Designing a minibinder for pollen-specific protein C13

How do you grip a surface where greasy side chains lie beside charges of both signs? Covering the grease pays, but every polar group buried along with it needs a partner to replace water. That is the problem at this site on orchid pollen-specific protein C13, which consists of loops and a short helix. Nothing here was measured in an experiment: structures and binding outcomes alike are computed predictions.

The target sequence: MTKFELIGTLCLISSIALVSSSDTFSIQGRVYCDTCRVGFETNITEYISGAKVKVECTHFTTNKVKHYNEGVTDSTGSYKINVVDGHEDEICEVVLVNSSLENCKEIEIGRDRAQVLLANDGGISGKARHANSLGFLRNEPLPSCAKLLKEYYGLGEEE

The starting binder, 83 residues long: QSKYKIQELFERQIKSIEELLNIKPSSKEALKEELKQIERRLKNFKKLFEEIFGKNYSKKEKKILEKYEEVEKKYEEKKKKYQ

This is the structural model for those sequences.
């Protein structure tokens, strides 16, 4: 009679294994102020602390949109968002929500989101995933932007 | 060197303003904010374009300015229509 009680204990171990089946991706990226309104980072870019972003995933065939955790940037303008797996049939994006920087809150249509791959077999080891930097537009370009852009594009002044 | 690429930046800014102009506002408050944002973008474009290229515009820069003027007219028409 005592042999059957030991078998009952082994069933509890199986239940624990079922609970531990989920995976979590760590999505990382930065939010900047586009101080020249050029759509990319420059050497006078300002990174934004306290900016909010969110993760949206859209299913390939149904176009159903799911919203996941929000992230808030730290003092370096960096965020980290954990998202549970199950997104192989979805396009996932990090999306700008708002900026803490008063003079840098404008969002440019078509440049408010960055794709991120949430799949195990993308040739990327581990669960850390990097999203491209996203930028809010400064209300006005900094006074130094014209000179900076001329130098960047090789349009130097005639002297 | 990359003068052609910086002209593309200005062309993209014009397209962005056109996209904003095509959005149908959901309210009077949304319209006011849209017009304010477009006005800011037009001002920023003109100031930066003039500072970078000066007064001696190439053929391509003149064509960009023609597109800008078309967009500025659309802005003025929308502003008048929805006052």
């Amino acid at each position: 009679m005592t042999k059957f009680e030991l078998i009952g204990t082994l069933c509890l171990i199986s239940s624990i294994a079922l609970v531990s089946s989920s995976d979590t991706f760590s999505i990382q990226g930065r939010v900047y102020c586009d101080t020249c309104r050029v759509g990319f980072e420059t050497n006078i870019t300002e990174y934004i602390s306290g900016a909010k972003v969110k993760v949206e995933c859209t299913h390939f065939t149904t176009n159903k949109v799911k919203h996941y955790n929000e992230g808030v940037t730290d003092s370096t303008g960096s965020y980290k968002i954990n998202v549970v797996d199950g997104h192989e049939d979805e396009i996932c994006e990090v999306v700008l929500v708002n900026s803490s920087l008063e003079n840098c809150k404008e969002i440019e249509i078509g440049r408010d989101r960055a794709q991120v791959l949430l799949a195990n077999d993308g040739g990327i080891s581990g669960k850390a995933r990097h999203a491209n930097s996203l930028g809010f537009l400064r209300n006005e370009p900094l006074p130094s932007c014209a000179k900076l852009l001329k130098e960047y594009y090789g349009l130097g002044e005639e002297e | 060197q990359s003068k052609y690429k910086i002209q593309e930046l200005f062309e993209r800014q014009i397209k962005s303003i056109e996209e904003l102009l095509n959005i149908k506002p959901s309210s009077k408050e949304a319209l006011k904010e849209e017009l304010k944002q477009i006005e800011r973008r037009l001002k920023n474009f003109k100031k930066l374009f003039e500072e970078i290229f000066g007064k001696n515009y190439s053929k391509k820069e003149k064509k960009i300015l023609e597109k800008y003027e078309e967009v500025e007219k659309k802005y003025e028409e929308k502003k008048k229509k929805y006052q």

The binder presents two helices to the target. Each trial makes one or two swaps in the current lead, initially this starting design, and is judged against it.

Binder Lys3, in the opening loop, rests on target Leu155, while binder Arg40, in helix 2, forms a salt bridge with target Glu106 and touches Asn139. If we make K3L and R40Y, do we lose affinity? Yes, predicted affinity falls. Leu3 only grazes target Tyr153, and Tyr40 finds no steady partner. The lost salt bridge may matter, though either swap could be responsible.

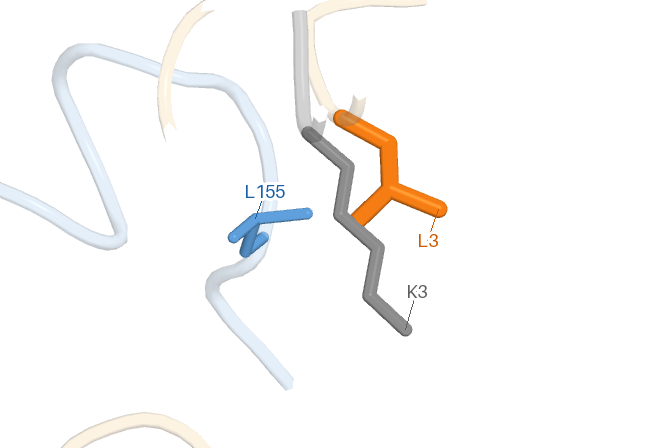
K3L beside target Leu155, with the old side chain gray, the new one orange and target residues blue. The close-ups each come from a single predicted structure, whose polar contacts are dashed; the text follows the consensus of the predictions, so the two can differ.

Binder Ser16, in helix 1, just brushes target Glu108. Is S16I deleterious to binding? Yes, the model finds it deleterious. Ile16 still hardly reaches Glu108, and although binder Leu48 picks up target Pro141, binder Gln13 loses its hydrogen bond to the backbone of target Arg37. In this pose, the added hydrocarbon seems to have little to cover.

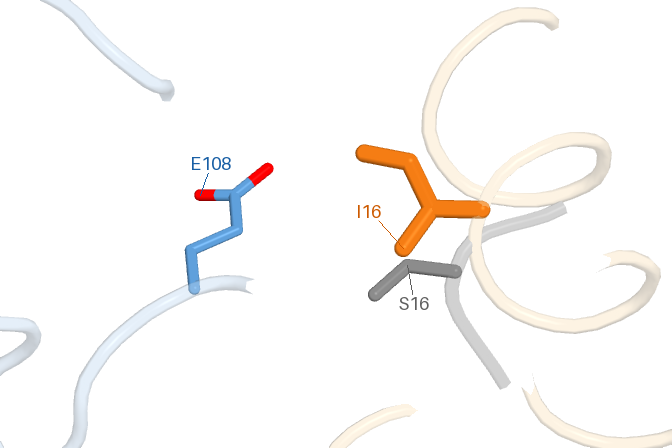
S16I with target Glu108.

Binder Glu33, in helix 2, has no steady contact with the target. How does E33K alter recognition? Recognition is predicted to worsen. Lys33 has no partner either, so the contacts do not explain the result.

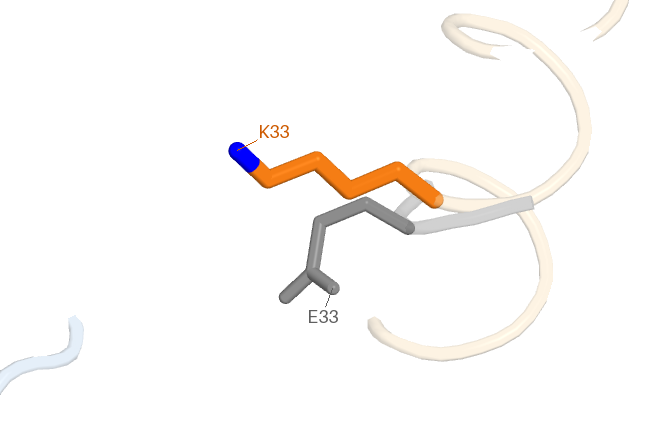
E33K, with no target residue near enough to draw.

Binder Lys3 lies against target Leu155, and Asn44, in helix 2, touches target Arg37 and Pro141 and hydrogen-bonds to the Asn139 backbone. What, to ask something basic, do K3V and N44Y do to affinity? They leave predicted affinity about where it was, and are not kept. Val3 retains Leu155, while Tyr44 gives up the hydrogen bond and lies against target Arg37, Glu140 and Pro141. Broader packing may offset the lost bond.

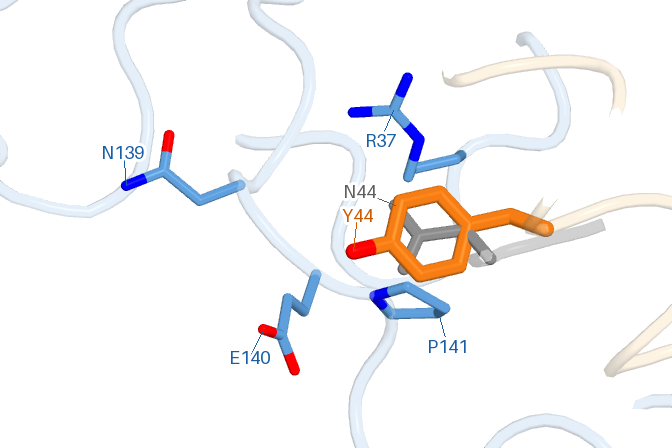
N44Y among target Arg37, Asn139, Glu140 and Pro141.

Binder Ser16 sits at the edge of target Glu108, and Ser26, in a binder loop, has no steady contact. How is the thermodynamic favourability of binding affected by S16I with S26K? In the model it goes up, and this pair becomes the current lead. The binder shifts, setting Ile16 on target Gly39, Phe40 and Arg111 and bringing binder Leu9 and Arg12 onto that phenylalanine too. Burying the ring plausibly outweighs losses such as binder Arg41's salt bridge to target Glu106. Yet S16I alone fared worse, and Lys26 makes no steady contact, so the gain belongs to the combination and the lysine's role is unexplained.

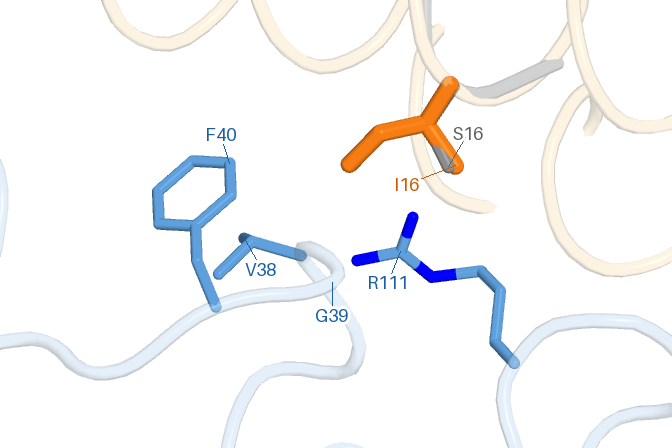
S16I with target Val38, Gly39, Phe40 and Arg111, the old binder laid onto the new pose.

Binder Glu34, in helix 2, now leans on target Ile109. What verdict describes the predicted binding consequence of E34R? Decline. Arg34 holds no steady contact, the pose moves, and binder Leu9 and Arg12 leave target Tyr153 and Phe40, respectively. Perhaps the glutamate helps to seat the binder.

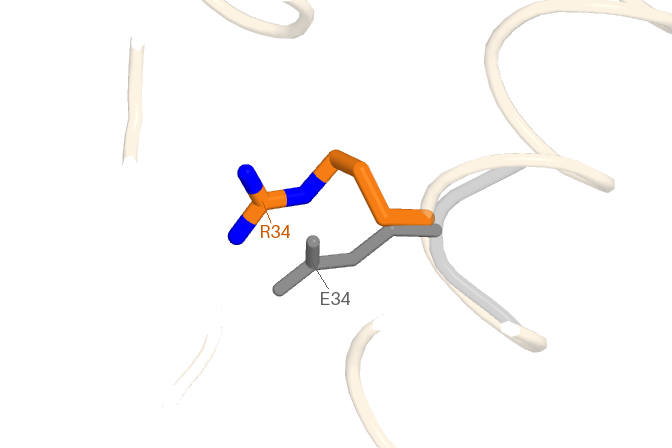
E34R, the old binder laid onto the new pose, with no target residue near enough to draw.

In helix 1, binder Ile16 covers target Gly39, Phe40 and Arg111, and Glu19 skims that arginine. If we make I16L and E19L, do we lose affinity? Yes, predicted affinity falls sharply. Neither leucine engages the target, and in the shifted pose binder Arg12 and Gln13 also lose target Phe40. Leucine branches differently from isoleucine and may fit poorly, but removing an acid near Arg111 could also be to blame.

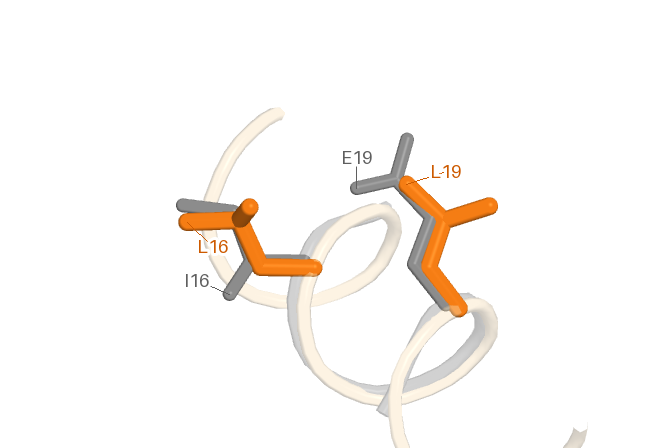
I16L and E19L, the old binder laid onto the new pose, with no target residue near enough to draw.

Binder Arg41, in helix 2, hydrogen-bonds to the backbone of target Arg37 and Val38 and packs against Glu108 in a salt bridge, despite the like charge of target Arg111 nearby. Is R41A deleterious to binding? Yes, severely so in the prediction. Ala41 scarcely reaches target Arg37, and binder Gln37 slips off Glu108, though it gains a hydrogen bond to target Glu106. Arginine can satisfy backbone oxygens and a carboxylate at once, which probably explains why a methyl group is such a poor substitute.

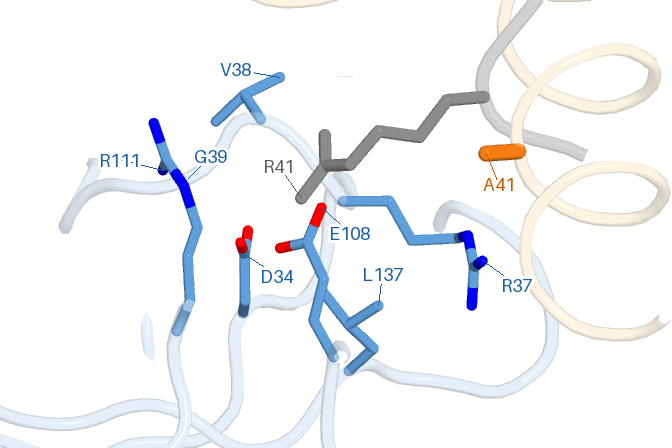
R41A amid target Asp34, Arg37, Val38, Gly39, Glu108, Arg111 and Leu137.

Binder Leu9, in helix 1, nestles among target Val38, Phe40, Leu149 and Tyr153, while Asn44 now hydrogen-bonds to the backbone of target Cys36 and Arg37. How do L9K and N44Q alter recognition? Predicted recognition worsens greatly. The complex cannot be modelled with confidence, so there are no reliable new contacts to read. A charge in that oily hollow is a likely problem, though the longer glutamine might also misplace its amide.

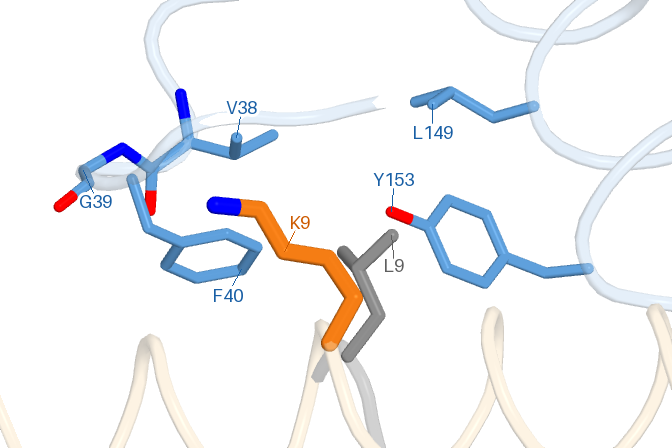
L9K with target Val38, Gly39, Phe40, Leu149 and Tyr153, the variant laid onto the earlier design's pose.

Binder Leu48, in helix 2, sits on Cys145, Ala146 and Leu149 of the target's helix. What does L48M do to affinity? It reduces predicted affinity a great deal. Met48 keeps the first two but trades Leu149 for Pro141, and the pose shifts, drawing binder Leu9 and Arg12 off target Phe40. Both side chains are hydrophobic, so leucine's compact, branched shape is probably what counts.

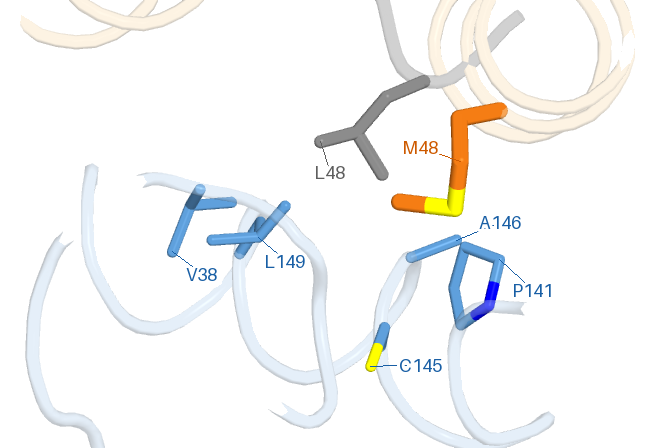
L48M with target Val38, Pro141, Cys145, Ala146 and Leu149.

Binder Ile23, in the loop after helix 1, makes only glancing contact with target Gly110. How is the favourability of binding affected by I23Q? The computed favourability goes down steeply. Gln23 grazes target Ile109, and binder Arg12 and Gln13 abandon target Phe40 as the pose changes. So light a contact hardly explains the loss; isoleucine may instead support the binder's own shape.

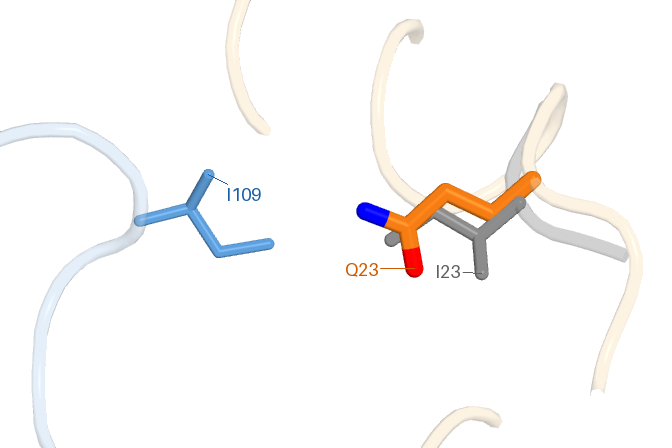
I23Q with target Ile109, the old binder laid onto the new pose.

Binder Leu9 occupies the hollow of target Val38, Phe40, Leu149 and Tyr153, and binder Glu34 touches target Ile109. What is the predicted consequence for binding of L9E with E34D? Decline, and a large one. The binder moves, and Asp34 has no steady partner. Glu9 keeps only Val38 of the hollow, forming a salt bridge with target Arg111 but also nearing the like charge of Glu108. The bridge seems poor compensation for lost hydrophobic packing, although the two swaps cannot be separated.

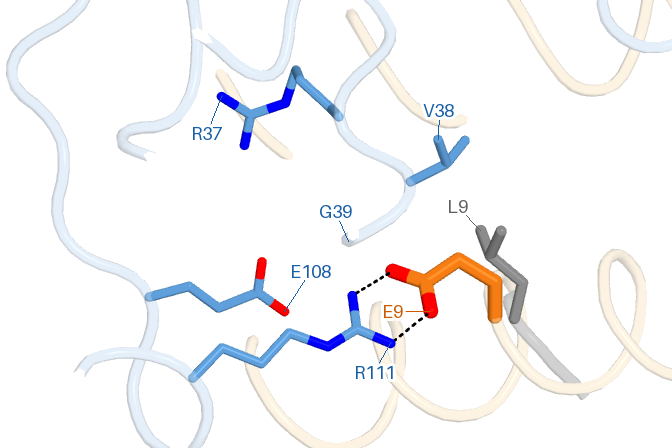
L9E with target Arg37, Val38, Gly39, Glu108 and Arg111, the old binder laid onto the new pose.

Binder Gln13, in helix 1, lies on target Val38 and Phe40. If we make Q13M, do we lose affinity? No, we are predicted to gain it, and this becomes the current lead. Met13 has the same partners, but offers them a nonpolar thioether in place of an amide, which is probably cheaper to bury. Elsewhere, binder Ile6 gains target Gly154, and binder Gln37 exchanges packing on target Ile109 for a hydrogen bond to Glu106.

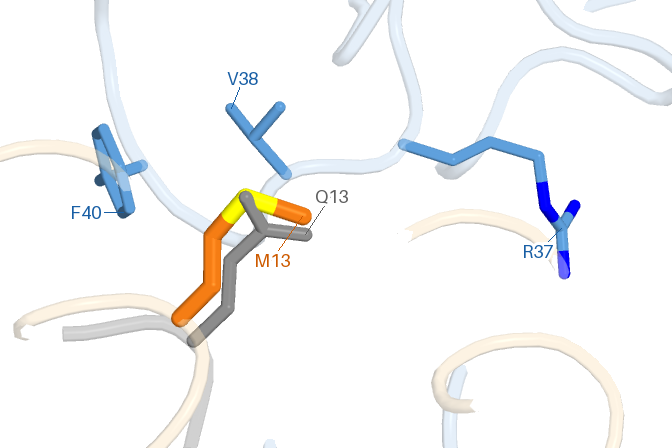
Q13M with target Arg37, Val38 and Phe40.

In the binder's opening loop, Tyr4 brushes target Tyr153 and Lys5 rests on Gly156. Are Y4V and K5N deleterious to binding? No, they are roughly neutral in the model, and the lead stands. Both new residues merely skim Tyr153, suggesting that these peripheral side chains contribute little.

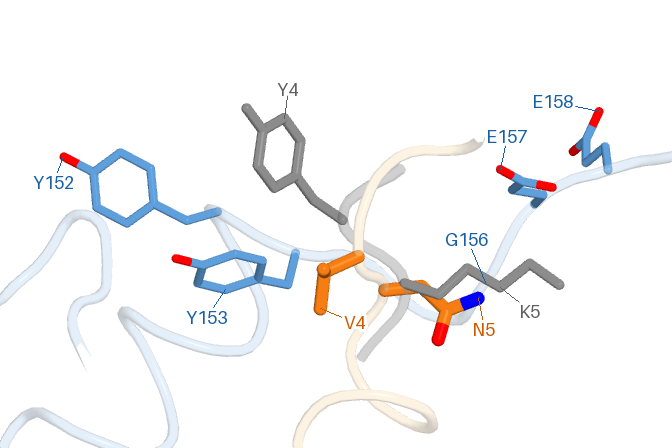
Y4V and K5N near target Tyr152, Tyr153, Gly156, Glu157 and Glu158.

Binder Arg40, close to the like charge of target Arg37, forms salt bridges with target Glu106 and Glu140 and hydrogen-bonds to the Asn139 backbone. How does R40K alter recognition? Predicted recognition is essentially unchanged, so arginine stays. Lys40 keeps the Glu106 bridge but loses Glu140 and Asn139, and binder Arg41 drops its bond to the backbone of target Arg37. A positive charge facing Glu106 may be enough, which would also fit the earlier setback involving tyrosine.

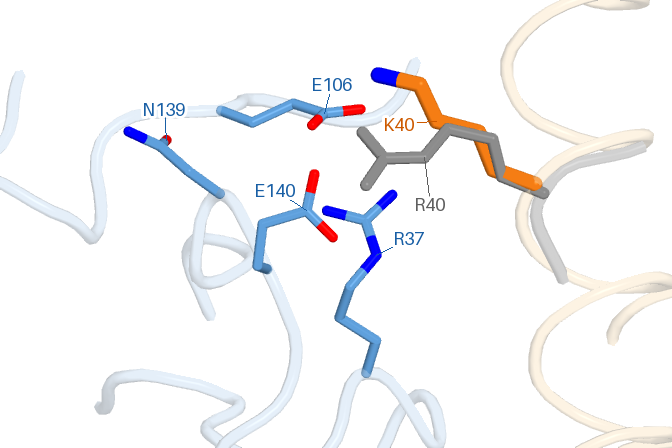
R40K with target Arg37, Glu106, Asn139 and Glu140.

Binder Glu19 barely meets target Arg111, and binder Ile23 now rests on target Gly110. What do E19Y and I23K do to affinity? They reduce it greatly in the prediction. Tyr19 reaches target Ile109, but Lys23 has no steady contact, and the altered pose takes binder Ile6 off target Leu149 and binder Leu9 off target Phe40. As with glutamine, a polar residue at 23 may unsettle the binder, though Tyr19 could share the blame.

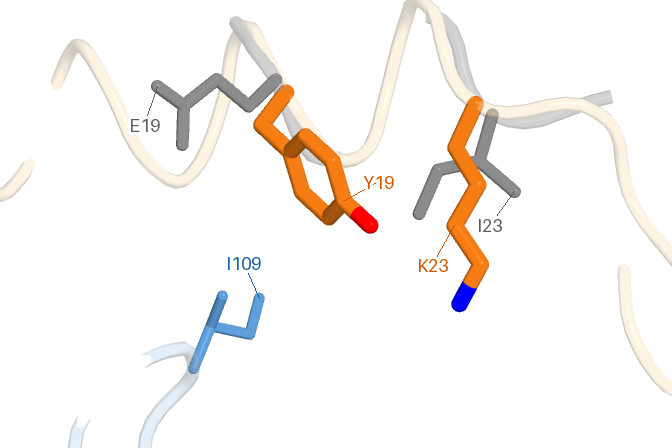
E19Y and I23K with target Ile109, the old binder laid onto the new pose.

Binder Ile6, in helix 1, packs against target Leu149, Tyr153 and Gly154, with a backbone hydrogen bond to Tyr153. Binder Gln37, in helix 2, lies on target Glu108 and hydrogen-bonds to Glu106 and the backbone of Ile107 and Ile109. How is the favourability of binding affected by I6D and Q37L? It is predicted to go down. Asp6 touches only target Leu155, and Leu37 keeps Glu108 but loses the hydrogen bonds. Either mismatch could be responsible: a charge where the target is greasy, or grease where it is polar.

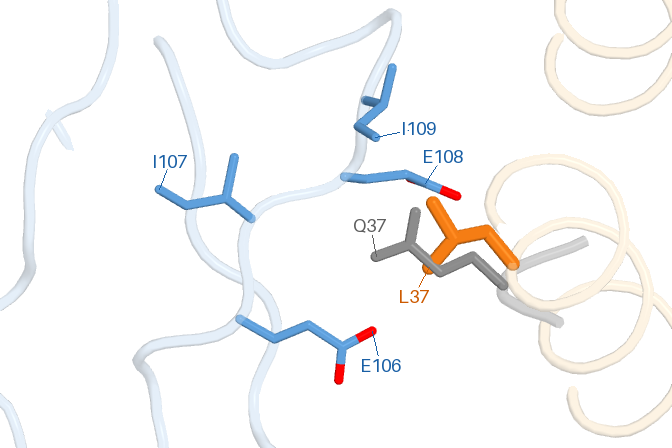
Q37L with target Glu106, Ile107, Glu108 and Ile109.

The best design overall carries S16I, S26K and Q13M. It is predicted to bind far better than the start, with a confidently modelled interface.

Its sequence: QSKYKIQELFERMIKIIEELLNIKPKSKEALKEELKQIERRLKNFKKLFEEIFGKNYSKKEKKILEKYEEVEKKYEEKKKKYQ

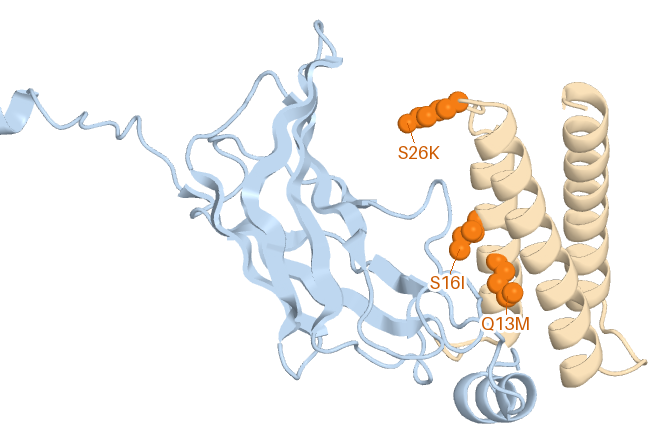
The final complex, target pale blue and binder pale orange, with side chains that differ from the start as orange spheres.

What, then, does this target want? The predictions favor a hydrophobic face on binder helix 1, with Ile6, Leu9, Met13 and Ile16 (accompanied by Lys26) covering target Val38, Phe40, Leu149 and Tyr153. On helix 2, they favor Leu48 against the target's helix and polar side chains along its loops: above all Arg41 for target Glu108 and nearby backbone, arginine or lysine at 40 for target Glu106, and probably the hydrogen-bonding amides of Gln37 and Asn44.

Binder positions 4 and 5 appear tolerant, whereas Ile23, Glu33 and Glu34 are best retained despite their modest contacts. The predictions argue against charges at binder positions 6 and 9, though these were tried only in paired swaps, and against shortening Arg41 to alanine or putting methionine at 48. Above all, they disfavor changes that pull helix 1 away from target Phe40.